The target was a DUF6455 domain-containing protein from Marivita.

Target sequence: MGGVVSEFLDSMRRDFDARMSAHEGMLAHLGLYLTEHDSPFLISELKETFRACGACRCPKSCLDWQSGSEEGPPPWCHKRHTFLSLIDACNALADARISTTGSV

Starting minibinder sequence: SRYIYADILDAIRPIAQRVERGELSLADGRRQIDRAVATLLREDRRALLRLPDRGERRDSLVYVDKVAERIEPDVDPIMAVLAN

Here is the predicted structure of the unmutated complex.
């Protein structure tokens, strides 16, 4: 007879895996690859998204959003503004590099 | 490592099963679980500090810290299941 706690631990592992997959997939979906820049602000904002996604109640819906054609973070995401801020910051850094170096 | 959360749950499983079977008290089980979590996180961090690539080392240590932030509150619902 399978133990109740053993099944609960299996469920916790699956939930954690889904949440981390959703977070990693969302970063890729938004084009937010970790950069060579060691900005304390960007690191702090990324940590906030990781923390929020680690407690997310709907990672499956997030994964479904990512596989669709919709751009940007999901409208229901509690950290939507944080993801949008990260997108803006990464775009600004990319623009600054082009302006100052004249190369990619 | 990226498997550290699963490794911690695998270490917790036999302790939790002993509590479930009445072979350990809730208090002794919690103490052993807390020790296992701390030990595995410390050992993983120590191994990661020896990685030669600076970027991989940094990213891996950030990941372990995030796992630690998640696993610490996750022990409470495990204990709640054991308490009924």

All structures and outcomes described here were computed rather than measured, and remain unverified predictions.

Once A16->I was made in the first trial, the predicted interaction with the target was severely undermined. In the starting design, A16 on the binder's first helix rested against target V5. The variant could not be placed reliably on the target, which suggested that the branched isoleucine needed more room than this spot offered. The starting design remained the parent sequence, on which further edits were made.

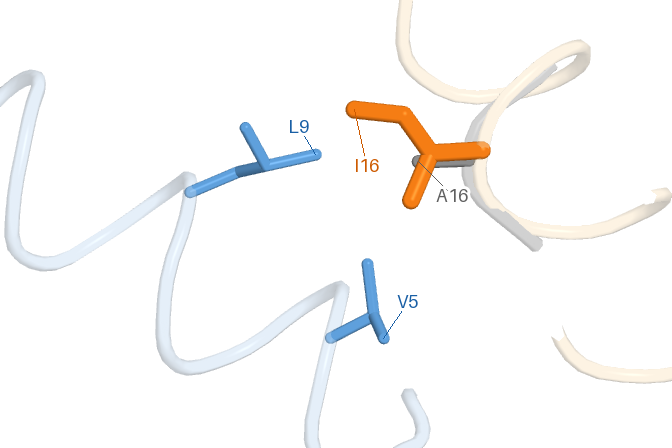
A16->I beside target V5 and L9, with the old side chain in gray, the new one in orange and target residues in blue. The close-ups each come from a single predicted structure, whose polar contacts are dashed; the discussion ignores those that don't recur across predictions.

The second trial paired Y5->L with A16->M. Relative to the parent sequence, predicted affinity was greatly lowered, and the pair was discarded. These first-helix positions had touched target F16 and V5, respectively, but no dependable binding arrangement emerged after the edits. Losing an aromatic contact, crowding position 16, or both could have been responsible.

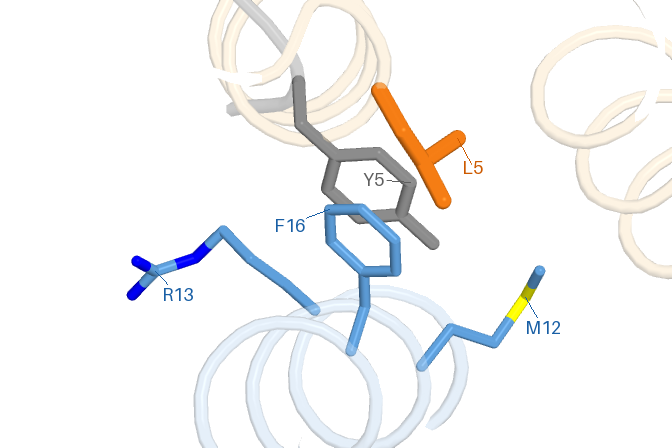
Y5->L near target M12, R13 and F16.

As far as modelled binding went, the combination of R13->F, V67->Y and I78->F was highly detrimental. Binder R13 had hydrogen-bonded to target S6 and formed a salt bridge with D10. On the third helix, I78 had nestled among target F8, L9 and M12, while V67 only grazed target F16 and F50. The new aromatic rings may have been too bulky, but the complex was too uncertain to show this, and none was kept.

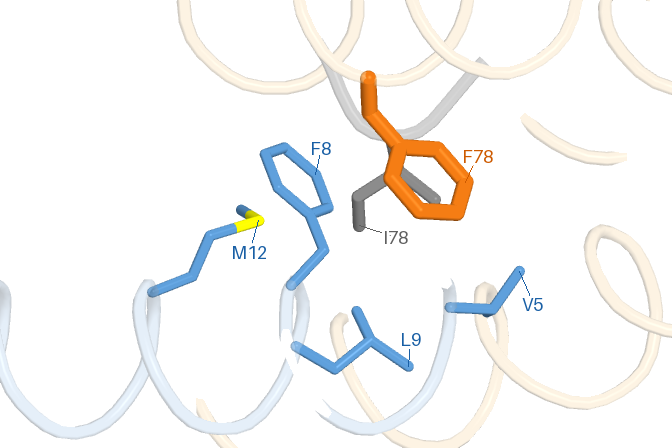
I78->F among target V5, F8, L9 and M12.

With R13->K and P77->Q, binding was likely to be comparable, so the parent sequence stood. The lysine kept a hydrogen bond to target S6 and contact with target L9, but lost the bond to the S6 backbone and the salt bridge to D10. Glutamine met target F8 as proline had. The arginine's extra polar contacts thus appeared dispensable.

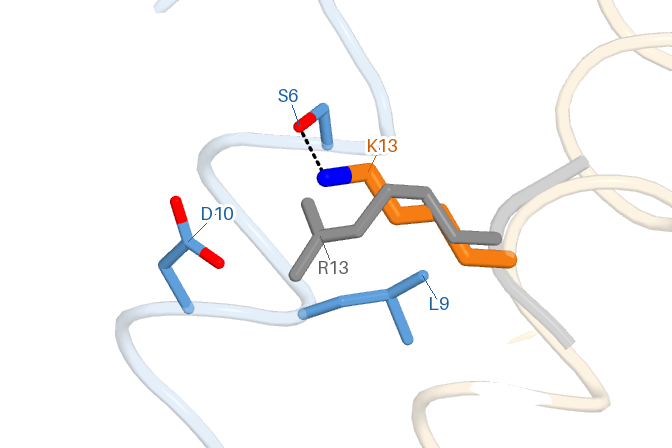
R13->K facing target S6, L9 and D10.

Once A27->D, D59->Y and P77->E were made, the predicted interaction was strengthened, and all three entered the parent sequence. On the third helix, D59 had scarcely reached target L34, whereas Y59 lay against target T35, L46 and F50. Nearby, binder V62 gained contact with target L46, and Y63 with target F16 and M20. Position 27 had no lasting contact before or after, and position 77 stayed on target F8. Replacing a charge with an aromatic ring beside a hydrophobic patch was the likeliest explanation, although that edit was not tested alone.

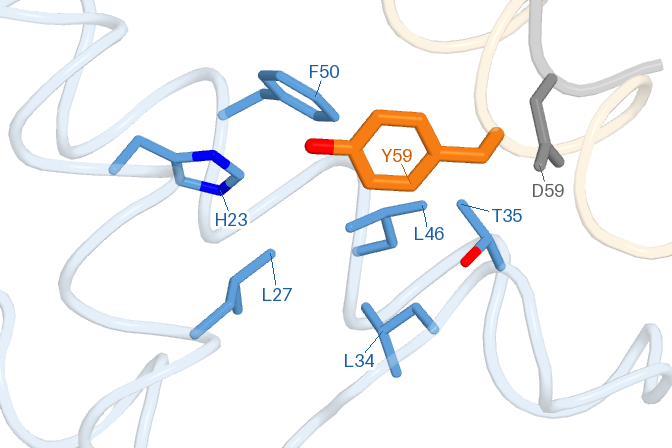
D59->Y amid target H23, L27, L34, T35, L46 and F50.

The sixth trial combined Y5->M, R70->D and I78->K. Predicted affinity fell far below that of the parent sequence, and the edits were dropped. Binder Y5 and R70 had both leaned on target F16, and I78 on target F8, L9 and M12; the variant had no trustworthy placement. Aspartate might have relieved the repulsion between R70 and target R19, but any benefit was plausibly outweighed by lost packing or by lysine's charge in a hydrophobic site.

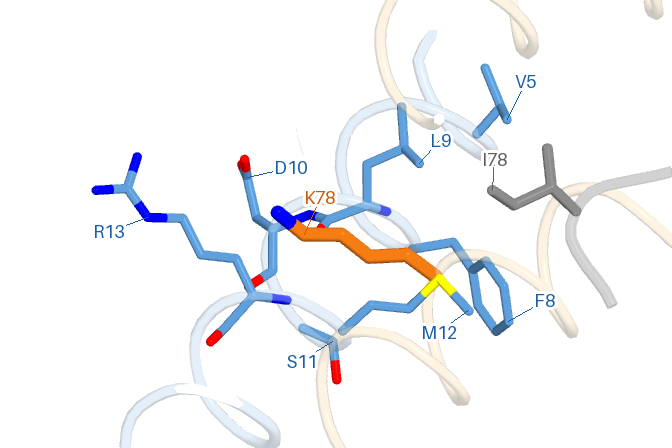
I78->K, with the variant laid onto the earlier design's pose, near target V5, F8, L9 and M12.

For binding the target, V62->T together with K66->D was predicted to be beneficial, and both were carried forward. On the third helix, T62 kept valine's contacts with target L46, K47 and F50 but not I43, and D66 touched F50 as lysine had. Binder Y59 traded target T35 for L27, while E56 picked up T35. These contacts did not clearly explain the gain, though removing a positive charge near target K47 and R51 may have helped.

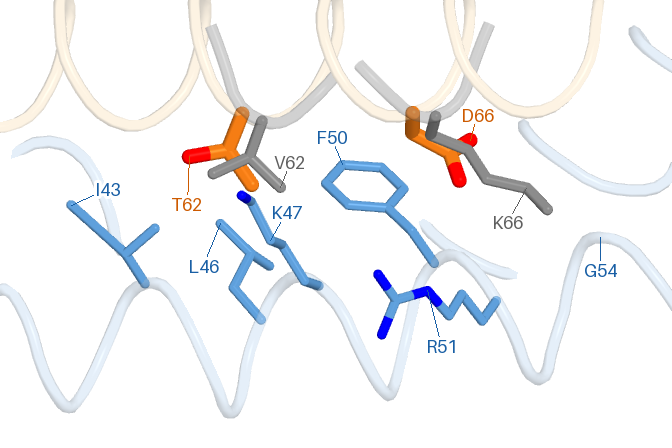
V62->T and K66->D opposite target I43, L46, K47, F50 and R51.

When Y59->M, Y63->F and V81->A were made, binding was likely to be much poorer, and the parent sequence was retained. M59 reached target T35, I43 and L46 but lacked the tyrosine's contacts with L27, L34 and F50. A81 no longer held target F8, whereas F63 kept the same partners as Y63. The lost hydrophobic packing pointed to position 59 or 81, without separating them.

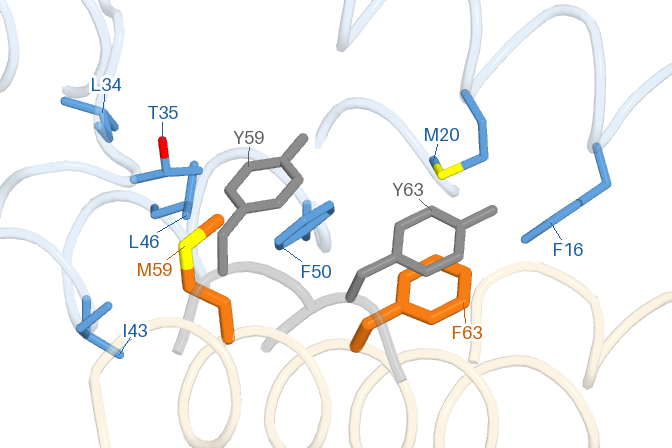
Y59->M and Y63->F with target F16, M20, L34, T35, I43, L46 and F50.

Once A16->R and R54->G were introduced, the modelled interaction was badly undermined, and neither was adopted. R16 spread across target V5, S6 and L9, and the binder shifted. Its Y3 gained contacts with target M20 and E24, but its R13 and E20 lost hydrogen bonds to the backbone of target S6 and V4. Loop residue R54 had only brushed target D38, so bulk at position 16 again seemed the likelier cause, though glycine could also have loosened the loop.

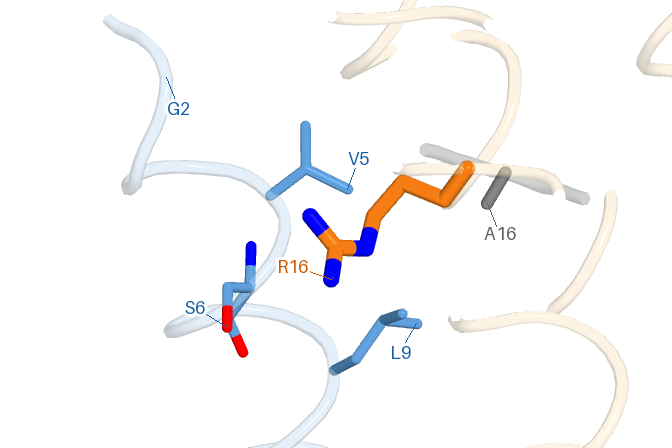
A16->R next to target G2, V5, S6 and L9.

The tenth trial made the single edit D66->F. Relative to the parent sequence, predicted affinity was raised, and the edit was kept. Aspartate had touched only target F50, whereas phenylalanine engaged F16, M20, F50 and R51. The ring apparently filled a largely hydrophobic space between target helices, to which a charged side chain was less suited. Elsewhere, binder R54 and R58 gained contact with target H37 and F41, respectively, while V67 lost target F16.

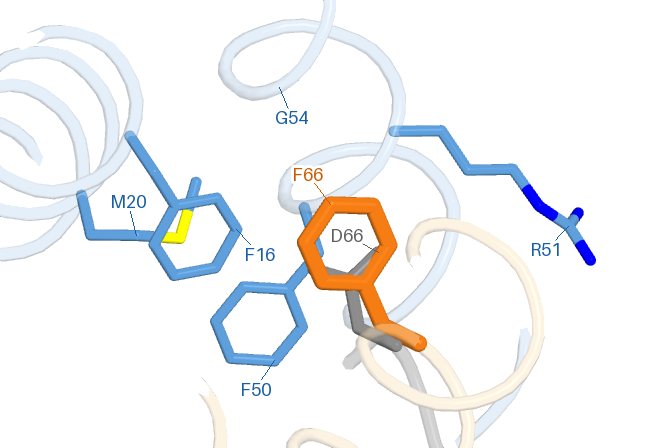
D66->F among target F16, M20, F50, R51 and G54.

As far as predicted binding went, Y63->F alone was neutral, and tyrosine stayed. Either ring lay against target F16, M20 and F50, so the hydroxyl seemed to add little. This also supported attributing the eighth trial's large loss to the edits at positions 59 or 81.

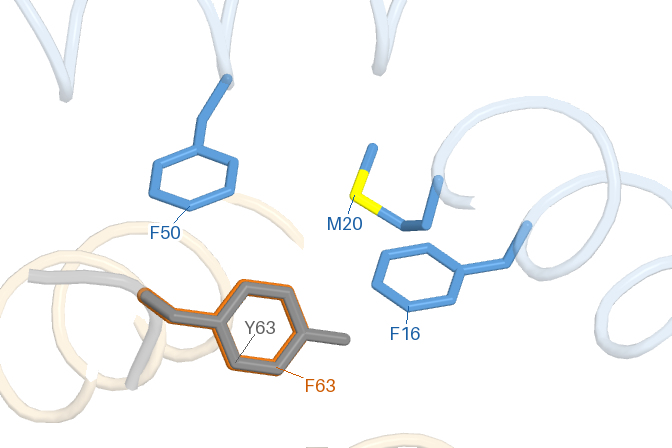
Y63->F against target F16, M20 and F50.

With Y5->P, binding was expected to be far poorer, and the edit was rejected. Proline still touched target F16, but distant contacts of binder R54, R58 and T62 with target H37, F41 and I43 disappeared. Proline lacks both an aromatic surface and a backbone amide hydrogen, so it may have covered F16 less well or disturbed the first helix.

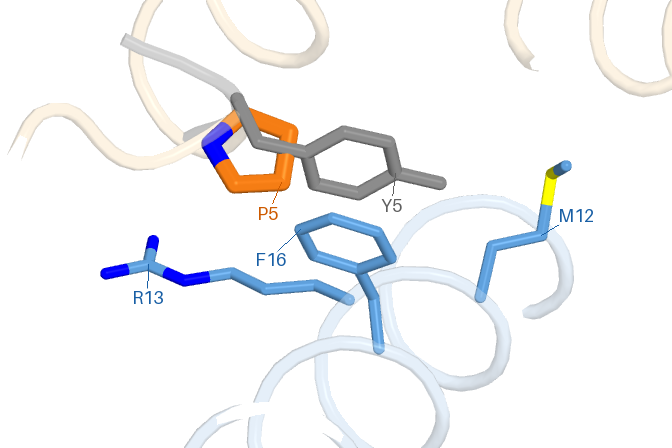
Y5->P beside target M12, R13 and F16.

Once E56->V was made, the predicted interaction was preserved at about the level of the parent sequence, which was left unchanged. Early in the third helix, a backbone-to-backbone hydrogen bond with target T35 gave way to packing against that residue. Binder R54 and R58 lost target H37 and F41 and settled against D38, with which R58 formed a salt bridge. This target loop seemed to accept alternative contacts equally well.

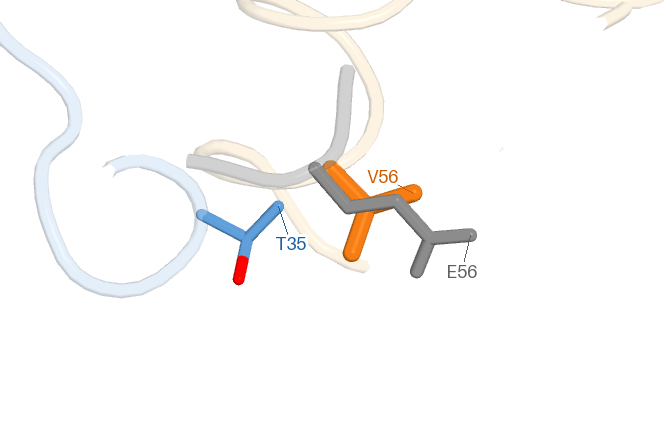
E56->V alongside target T35.

The fourteenth trial brought together G55->F, T62->I and D74->M. Predicted affinity was lowered, and the set was not kept. Where glycine had made only glancing contact, F55 met target T35, H37 and D38. I62 retained threonine's partners, and M74 stayed on target M12. However, binder R54, R58 and Y59 lost target H37, F41 and L27, respectively, suggesting that added bulk displaced existing contacts. No single edit could be blamed.

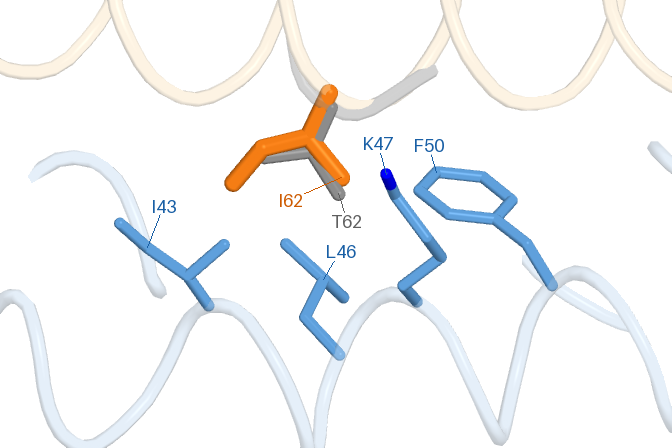
T62->I facing target I43, L46, K47 and F50.

In terms of computed binding, R54->K with E56->R was neutral, and the parent sequence stood. Binder R54 had touched target H37 and formed a salt bridge with D38; K54 simply rested on D38, and binder R58 took over the bridge. R56 lay against target T35 without the earlier backbone hydrogen bond. Even a charge reversal was tolerated here, perhaps because neighbouring side chains could compensate.

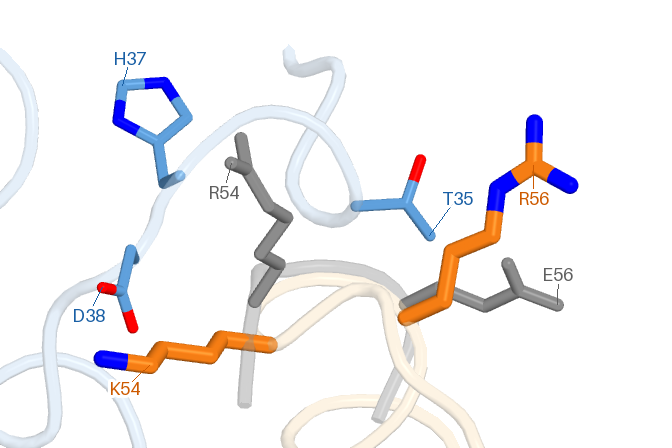
R54->K and E56->R by target T35, H37 and D38.

When A16->L, E56->D and E69->N were made, binding was likely to be poorer, and all were set aside. L16 reached target L9 as well as V5, but binder R13 and E20 lost hydrogen bonds to the backbone of target S6 and V5. N69 gave up glutamate's salt bridge with target R51, while D56 kept the backbone bond to T35. Crowding at position 16 fitted the earlier trials, although the lost salt bridge may also have mattered.

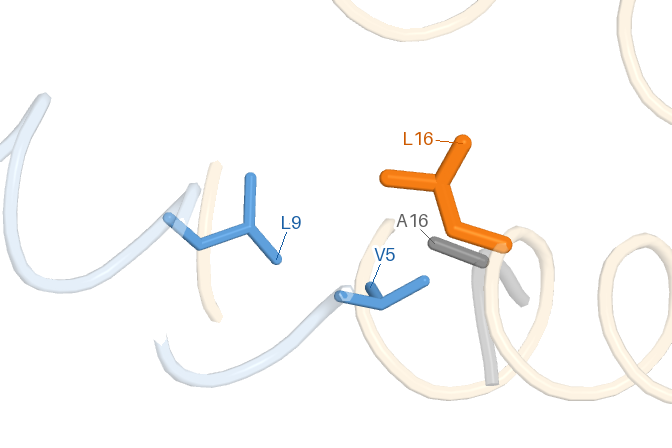
A16->L near target V5 and L9.

Once R13->G and I78->V were made, the modelled interaction was essentially preserved, and the parent sequence was not replaced. Glycine gave up the polar contacts with target S6 and D10, further evidence that they were not essential. The smaller valine held target F8 and M12 but not L9, which binder I12 now touched, possibly making up the difference.

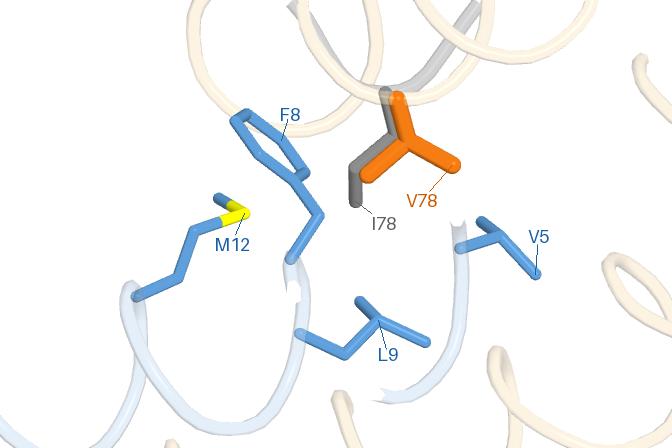
I78->V amid target V5, F8, L9 and M12.

The eighteenth trial paired R54->Y with F66->W. Relative to the parent sequence, predicted affinity was lowered, and both were discarded. W66 kept phenylalanine's partners and added target G54, but packing was lost between binder Y63 and target M20, and between binder E69 and target R51. Y54 touched target D38 without a salt bridge. Tryptophan may have crowded its neighbours, though its effect could not be separated from the loop edit.

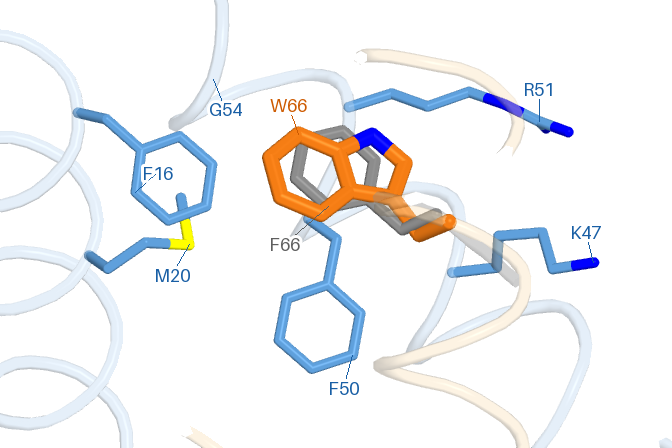
F66->W with target F16, M20, K47, F50, R51 and G54.

As far as predicted binding went, Q17->E, V37->L and T62->V were jointly neutral and were not carried forward. Position 17 still only skimmed target V5 and S6, and position 37 on the second helix made no stable target contact. V62 met target I43, L46, K47 and F50 just as threonine had. This tolerated reversion hinted that the seventh trial's gain owed more to K66->D.

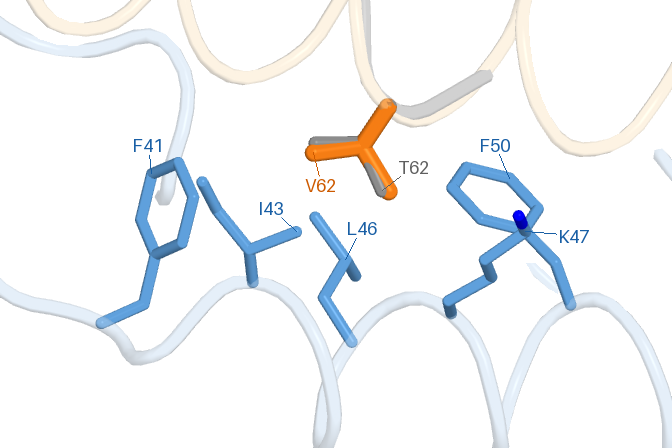
T62->V opposite target F41, I43, L46, K47 and F50.

The best design overall was therefore that of the tenth trial, which differed from the start by A27->D, D59->Y, V62->T, K66->F (by way of aspartate) and P77->E. Its interface was modelled with confidence, and its predicted binding was far better than that of the starting design.

Final sequence: SRYIYADILDAIRPIAQRVERGELSLDDGRRQIDRAVATLLREDRRALLRLPDRGERRYSLTYVDFVAERIEPDVDEIMAVLAN

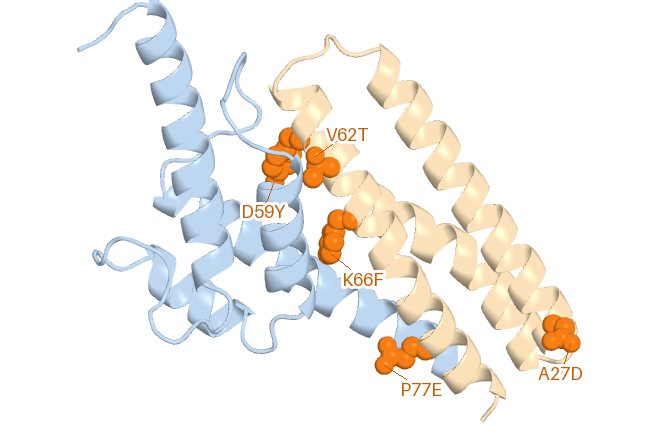
The whole final complex, with the target in pale blue, the binder in pale orange and side chains that differ from the start as orange spheres.

Taken together, the predictions favored a binder whose third helix laid aromatic rings across target F16, M20, L27, L46 and F50. Phenylalanine at binder position 66 had the most direct support, alongside tyrosine at 59, either tyrosine or phenylalanine at 63, and threonine or valine at 62. Along the target helix running from V5 to F16, they favored a small alanine at binder position 16, tyrosine at 5, and isoleucine or valine at 78. Binder V81 and E69 also seemed worth keeping, although each was changed only in combination. By contrast, the polar contacts of binder R13 could be lost, and positions 54 and 56 accepted some substitutions with little predicted effect.

The predictions argued most clearly against a larger side chain at position 16 and proline at 5. On the weaker evidence of combined edits, they also disfavored lysine or phenylalanine at 78, methionine at 59 and tryptophan at 66. Added bulk appeared useful where it covered available hydrophobic surface, and costly where it displaced the contacts around it.